Student: The target is an antibiotic biosynthesis monooxygenase from Novosphingobium: MLLVIGHLRFPAGARAGVLAALAEITRETRAEPGCLFYDFAEDVLEPDCFRVSEGWRDAEALRGHWASAHMDRFRAAREALGMSERVVTLYETAGPTEI

The starting nanobody, numbered sequentially along its chain, is: QVQLQESGGGLVQAGGSLRLSCAASGSPVSNYFPTWYRQAPGKQREWVATMIFSGSVSYASSVEGRFTLSRDNAKNTVYLQMNSLKPEDTAVYYCNLINPDDYYWGQGTQVTVSS

Predicted structure:
């Protein structure tokens, strides 16, 4: 199982467009067979910061996501919306343990 | 700006071995998931193997135990060692490098396995 954890930042004036783009990529990504979860959330203290959490079954699933048409559209959308920061980290895990 | 050059294909008898190479320029191969695909005439492109950033490798069930994907960061080259080849392995083999931002394909190299 692979985890992807990070955040994106956008200008305050782009918020409505950002929410629409994040909703679209979230809906399409959650429909991918190897997607375990795919979540965006606004940071409670930094309104221009959008946190992302992704779970992928394996490397083929994550590679398929990066090569998808909806990821191509999302890359174009985040450039047009003025994304100022992207910090994302990949973690290999043995899988979840409920706590 | 990344360029890939594949080599090592050819004609081999069943049970034989080949090593495919994918030499990259323009960026370190360690910045990507190196992947091999293959396509036989009249068939869809088939995933073969993928390496993640850590070097861990996943294989298609049809090749597991026979094929080994490896990376040499000093030579900026990815290898596919193919052992115990079968006529069913006959295909054009494509190297692919992918990460969150970009992806690149090689030109393909022909592997032909005769009985």
């Amino acid at each position: 199982m692979l985890l992807v954890i990070g955040h994106l930042r956008f200008p305050a004036g782009a918020r409505a467009g950002v929410l629409a783009a994040l909703a679209e990529i979230t809906r399409e990504t959650r429909a991918e067979p190897g997607c375990l979860f795919y979540d965006f959330a606004e940071d409670v203290l930094e309104p221009d910061c959008f946190r992302v959490s992704e779970g992928w079954r394996d490397a083929e699933a994550l590679r398929g996501h990066w090569a998808s048409a909806h990821m191509d559209r999302f890359r174009a959308a985040r450039e047009a919306l003025g994304m100022s920061e992207r910090v994302v980290t990949l973690y290999e895990t043995a899988g979840p343990t409920e706590i | 700006q990344v360029q890939l050059q594949e080599s090592g294909g050819g004609l081999v008898q069943a049970g034989g071995s080949l090593r495919l190479s994918c030499a990259a320029s323009g960026s370190p191969v360690s910045n990507y998931f190196p992947t091999w695909y293959r396509q036989a005439p009249g068939k869809q492109r088939e995933w073969v193997a993928t390496m993640i950033f850590s070097g861990s490798v996943s294989y298609a069930s049809s090749v597991e135990g026979r094929f080994t994907l490896s990376r040499d960061n000093a030579k900026n080259t990815v290898y596919l060692q193919m052992n115990s080849l079968k006529p069913e392995d006959t295909a054009v083999y494509y190297c692919n490098l992918i990460n969150p931002d970009d992806y690149y394909w090689g030109q393909g190299t022909q592997v032909t396995v005769s009985s």

Tutor: All structures and binding effects here are evaluated by computer, with nothing measured.

Student: The first mutant carries F33Y, T50I and Y103D. In CDR1, F33 rests against the target's L62, W66 and L90. In CDR2, T50 touches its A59, and in CDR3, Y103 grazes its D72. Tighter or looser binding?

Tutor: Much looser, by prediction, with no reliable pose. A hydroxyl may be unwelcome in the greasy patch around F33, but any of the edits could be responsible. The starting design remains the baseline.

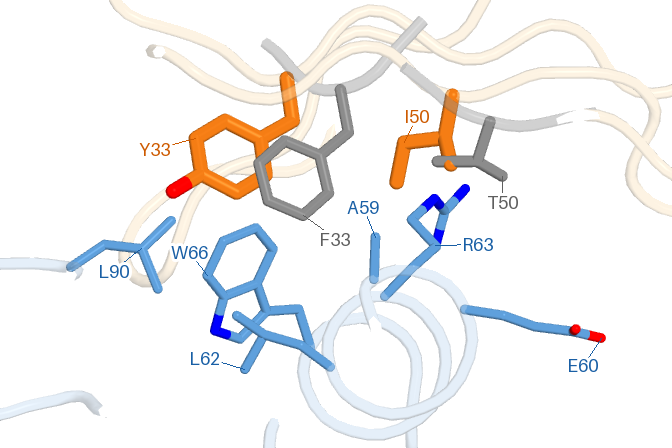
F33Y and T50I near the target's A59, L62, W66 and L90, with old side chains gray, new ones orange and target residues blue. Here and below, any dashes link polar atoms that lie close in one sampled model; some don't hold up in repeat predictions, and the text doesn't count them.

Student: I52 lies against the target's A59 and E92, and D101 in CDR3 forms a salt bridge with its R78. What is your best estimate of how I52T with D101E affects binding?

Tutor: It strengthens binding, by this estimate. T52 hydrogen-bonds to E92, while the longer E101 bridges to both R78 and R86 and makes a backbone hydrogen bond to R75. The binder's S54 gains a backbone bond to E92 as S56 loses its bond there. Both edits plausibly suit their charged neighbours, though the credit can't be divided. Both enter the baseline.

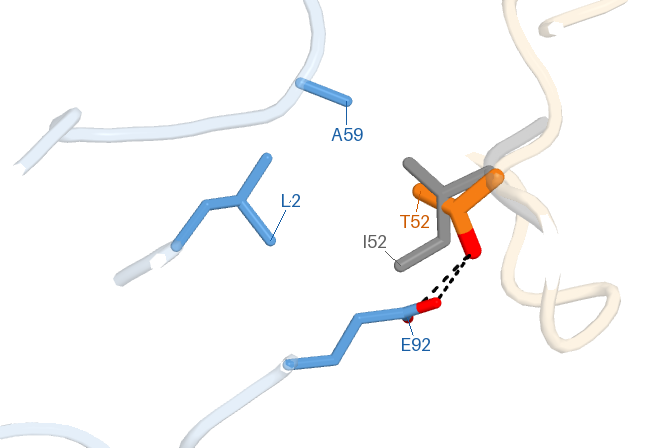
I52T with the target's L2, A59 and E92.

Student: Y103 now leans on the target's A67 and hydrogen-bonds to its D72. How would you characterise the impact of Y103E on the bound state?

Tutor: The modelled bound state is greatly stabilised. E103 trades those contacts for a salt bridge with the target's R63. Since this is the only edit, the gain belongs to it, probably because a carboxylate complements that helix arginine. It is carried forward.

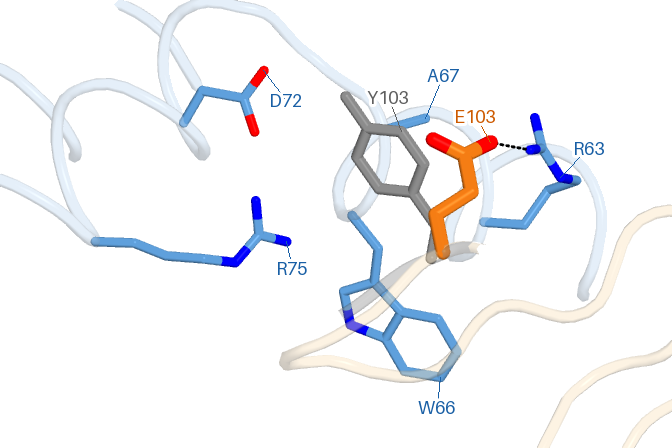
Y103E among the target's R63, A67 and D72.

Student: Here T50 touches the target's R63, T52 bonds to its E92, and N99 in CDR3 only brushes its W66 and R75. Would a T50Q, T52N, N99L mutant be a stronger or a weaker candidate?

Tutor: Far weaker, it seems, as the prediction finds no convincing arrangement. Larger side chains may crowd CDR2, but without a pose that is conjecture. The baseline stays.

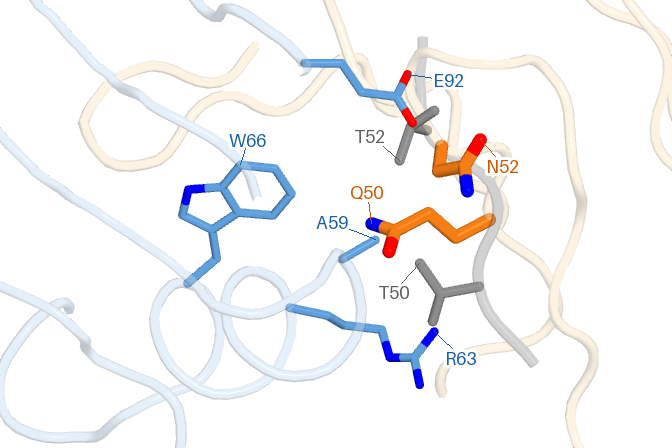
T50Q and T52N near the target's A59, R63 and E92.

Student: Assume S54A, I98N and E103D are introduced. S54 hydrogen-bonds to the target's E92, I98 in CDR3 nestles against its R63, W66 and A67, and E103 pairs with R63. Is binding predicted to drop?

Tutor: Yes, predicted to drop steeply, with no dependable pose. The edits remove a hydroxyl, replace a hydrophobic side chain and shorten an acid, so there are several possible causes. None is kept.

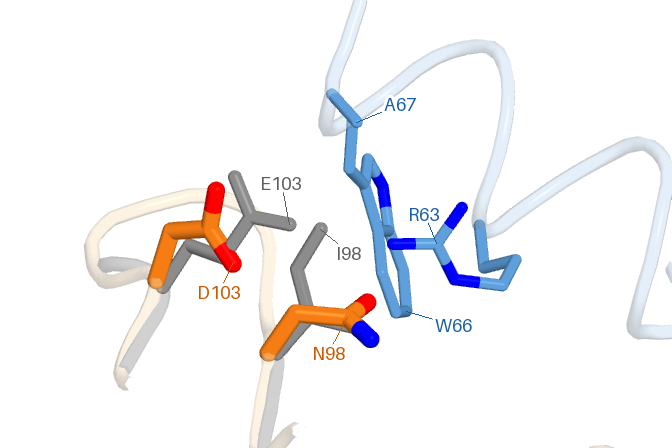
I98N and E103D laid onto the baseline's pose, by the target's R63, W66 and A67.

Student: Suppose the baseline acquires just I98N and E103D, changing those same neighbours of the target's R63. Which direction would binding move?

Tutor: Sharply downward, the prediction suggests, and again the placement is uncertain. So the loss doesn't require S54A. The baseline is unchanged.

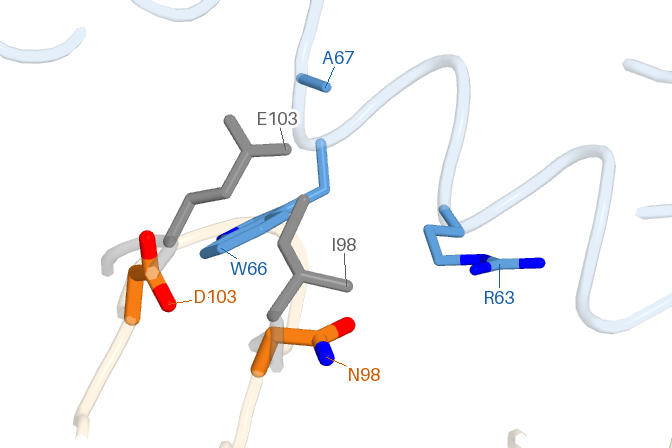
I98N and E103D beside the target's R63, W66 and A67.

Student: Take I98N and E103D again, along with N31R at a CDR1 position with no lasting target contact. Tighter or looser?

Tutor: Much looser than the baseline, as predicted, so it is set aside. This time there is a pose. R31 makes no lasting contact either, D103 keeps the bridge to R63, and N98 touches R63 and hydrogen-bonds to its backbone. Position 98 loses W66 and A67, however, and the binder's E101 no longer lies against R86. The thinner packing may contribute.

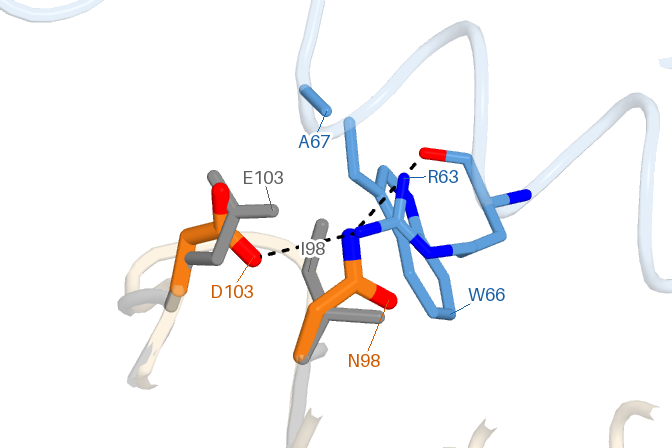
I98N and E103D with the target's R63, W66 and A67.

Student: I98 sits on the target's R63, W66 and A67, and E101 bridges to its R78 and R86. Could you estimate whether I98Q with E101D strengthens, weakens or preserves binding?

Tutor: Weakens it greatly, by this estimate. Q98 hydrogen-bonds to R63 and still touches W66, but loses A67. The shorter D101 reaches R78 and no longer R86. Either change might matter, and neither is kept.

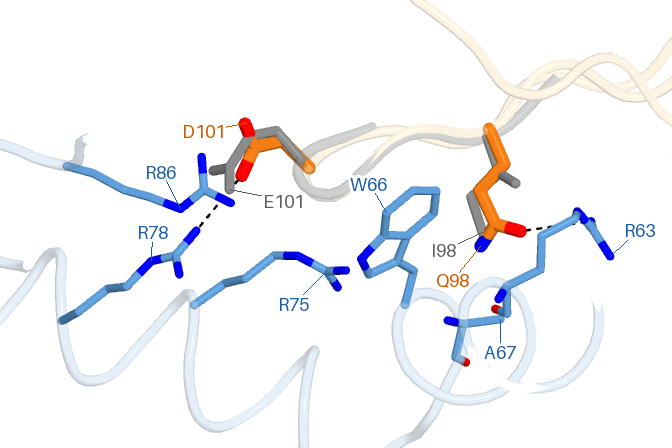
I98Q and E101D with the target's R63, W66, A67, R78 and R86.

Student: How would you characterise I98N alone, replacing that isoleucine against the target's R63, W66 and A67?

Tutor: The computed bound state is severely destabilised, and no trustworthy pose emerges. In this baseline, then, I98N is enough to cause a large loss, perhaps by giving up hydrophobic contact with the helix. The baseline holds.

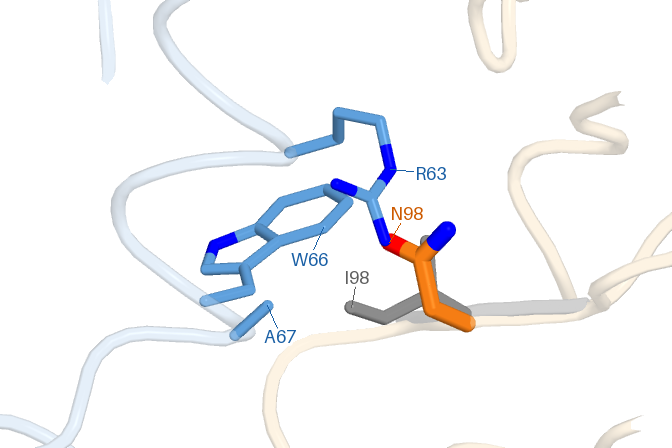
I98N laid onto the baseline's pose, near the target's R63, W66 and A67.

Student: S58 in CDR2 skims the target's A59, and E101 pairs with its R78 and R86. Would the S58R, E101R mutant be a stronger or a weaker candidate?

Tutor: Far weaker, it seems, with no settled pose predicted. An arginine at 101 would face the target's own arginines, so repulsion is a reasonable guess, though S58R may contribute. Both are dropped.

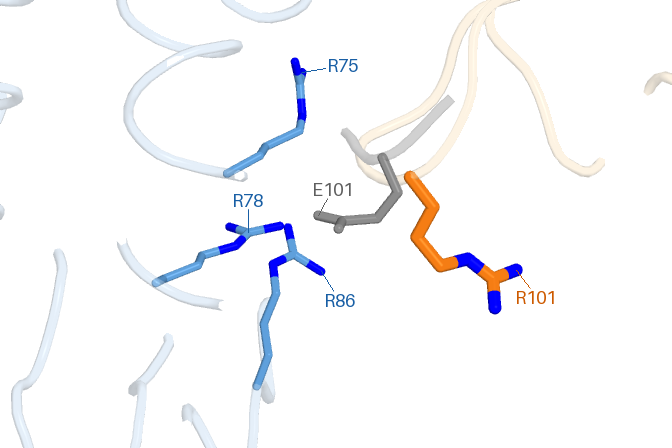
E101R laid onto the baseline's pose, by the target's R75, R78 and R86.

Student: Assume F33Y and P100R are introduced. F33 contacts the target's A59, L62, W66 and L90. P100 in CDR3 rests on W66, and its backbone hydrogen-bonds to the target's R75. Is binding predicted to drop?

Tutor: Yes, predicted to drop heavily, and the complex can't be placed reliably. P100R removes a rigid ring and brings positive charge near R75, while F33Y adds polarity to a hydrophobic contact. Either could hurt, and the baseline stays.

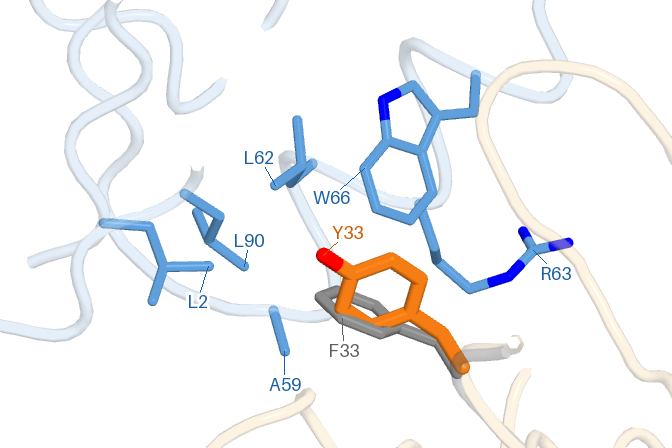
F33Y laid onto the baseline's pose, among the target's L62, W66 and L90.

Student: Suppose the baseline acquires P34A, S54A and I98N. P34 in CDR1 has no persistent target contact, S54 bonds to the target's E92, and I98 lies on its R63, W66 and A67. Which way would binding move?

Tutor: Upward, most likely: the prediction improves, and this mutant becomes the baseline. A34 stays clear of the target, A54 only grazes E92, and the binder's S56 regains its hydrogen bond there. N98 touches R63 and bonds to its backbone, much as it does alongside N31R and E103D, so the contacts don't explain the reversal. Removing the proline might let neighbouring F33 settle differently, but P34A is never tried alone. The effect of I98N evidently depends on its company.

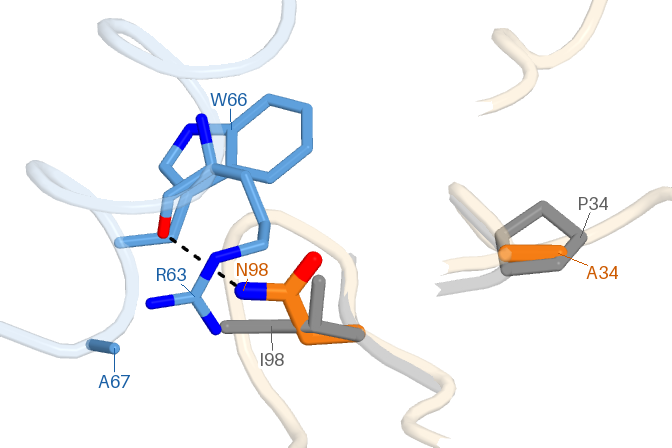
I98N and P34A, with the target's R63, W66 and A67.

Student: F33 now touches the target's L2, A59, L62, R63, W66 and L90, and T50 touches A59. P100 lies against W66 and R86 and bonds to R75 through its backbone. Tighter or looser after F33L, T50I and P100Y?

Tutor: Predicted to be much looser, with no credible pose. Leucine may fill the phenylalanine's space poorly, or the other edits may add too much bulk. None carries forward.

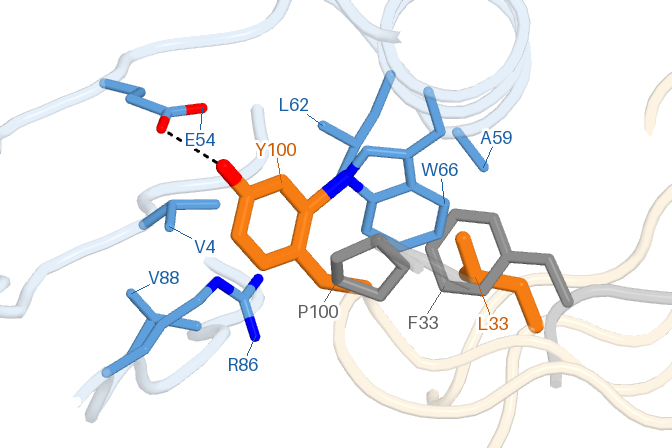
P100Y and F33L near the target's L62, W66 and R86.

Student: E101 holds salt bridges with the target's R78 and R86. What is your best estimate for E101W?

Tutor: It roughly preserves binding, by this estimate, and the baseline keeps E101. W101 gives up the bridges and lies against R86. An aromatic ring can sit well on an arginine, which may compensate, so negative charge doesn't appear essential here.

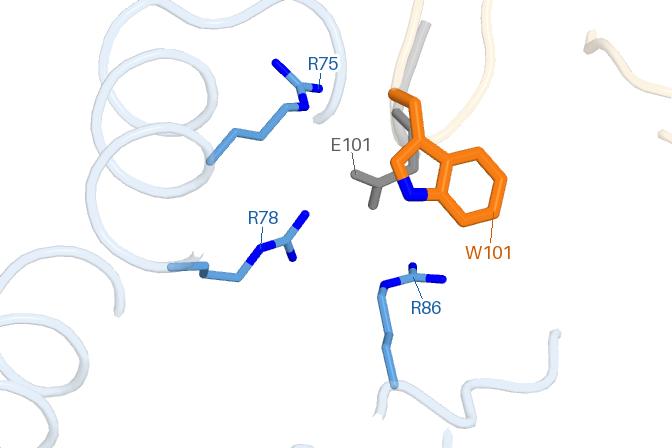
E101W with the target's R75, R78 and R86.

Student: In CDR3, N96 hardly reaches the target's R63, N98 bonds to that arginine's backbone, and P100 meets the target's W66, R75 and R86. How would you characterise N96D, N98F and P100E together?

Tutor: The modelled bound state is destabilised, so the baseline stands. D96 bridges to R63, F98 rests on R63 and W66, and E100 adds bridges to R75 and R78. The binder's Y37 also gains contact with E60. But its F33 loses L62, T35 loses R63, and E101 loses the bridge to R86, while its framework R45 comes close to the like-charged R63. Those disturbances may outweigh the new pairings.

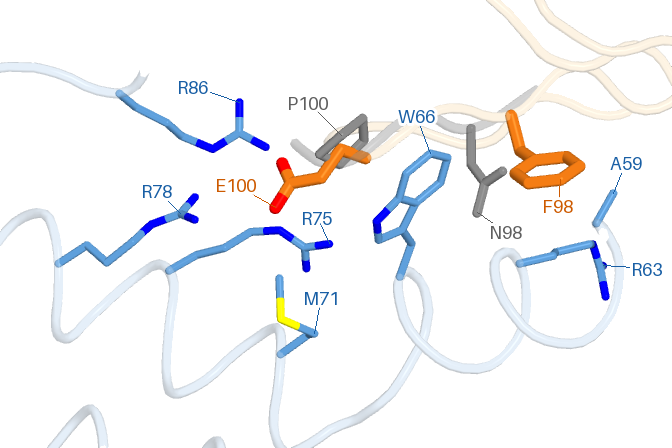
P100E and N98F with the target's R63, W66, R75, R78 and R86.

Student: F53 in CDR2 lies on the target's W66 and L90, and P100 on its W66 and R86. Would the F53Y, P100D mutant be a stronger or a weaker candidate?

Tutor: Far weaker, the prediction suggests, so it isn't kept. Y53 retains the old contacts, D100 retains them and adds a salt bridge with R86, and the binder's A54 gains a backbone bond to E92. The contacts don't account for the loss. Proline's rigidity may matter, or the new hydroxyl may be costly to bury.

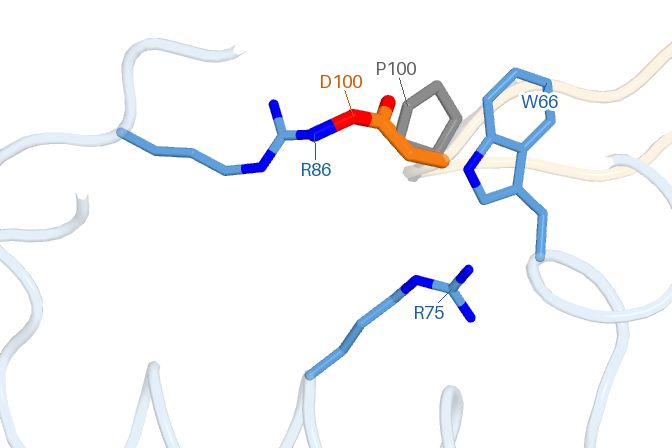
P100D with the target's W66, R75 and R86.

Student: Assume F33Y, T52Y and S56R are introduced. F33 sits among the target's L62, W66, L90 and their neighbours, while T52 and S56 hydrogen-bond to its E92. Is binding predicted to drop?

Tutor: Yes, predicted to drop a long way, with no clear pose. Bulky replacements may disrupt the small hydroxyl groups' hold on E92, and F33Y is again a suspect. The baseline is unchanged.

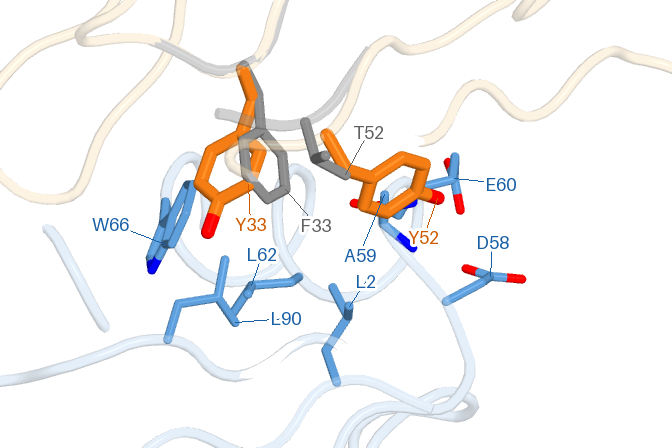
F33Y and T52Y laid onto the baseline's pose, near the target's A59, L62, W66 and L90.

Student: Which design comes out best overall?

Tutor: The one carrying P34A, I52T, S54A, I98N, D101E and Y103E. It has a confidently modelled interface and is predicted to bind far better than the start: QVQLQESGGGLVQAGGSLRLSCAASGSPVSNYFATWYRQAPGKQREWVATMTFAGSVSYASSVEGRFTLSRDNAKNTVYLQMNSLKPEDTAVYYCNLNNPEDEYWGQGTQVTVSS

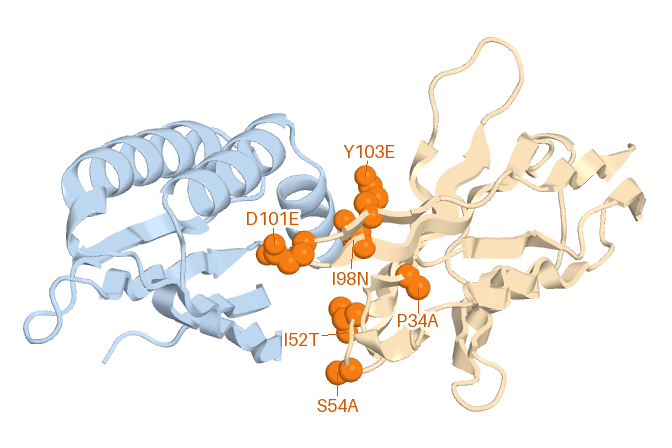
The final complex, with the target pale blue, the binder pale orange and side chains that differ from the start as orange spheres.

Student: What does this target want from a binder?

Tutor: The predictions favor phenylalanines at binder positions 33 and 53 against the target's hydrophobic patch around W66 and L90, with proline at 100 on W66. Every mutant altering these fares worse, though always with other edits present. They also favor small hydroxyl side chains at 52 and 56 for the target's E92.

The clearest single gain is glutamate at 103, facing the target's R63. The binder's T35, Y37 and N98 also meet that arginine, while its W47 and T50 rest on E60 and A59. Position 101 accepts glutamate for the target's R78 and R86, or tryptophan against R86. Asparagine at 98 is favored only together with P34A and S54A, with E103 retained.

The predictions caution against combinations that enlarge positions 50 or 52, shorten the acids at 101 or 103, or put arginine at 100 or 101. Extra salt bridges are no guarantee either, since both mutants with an acid at 100 gain them and are still predicted to bind less well.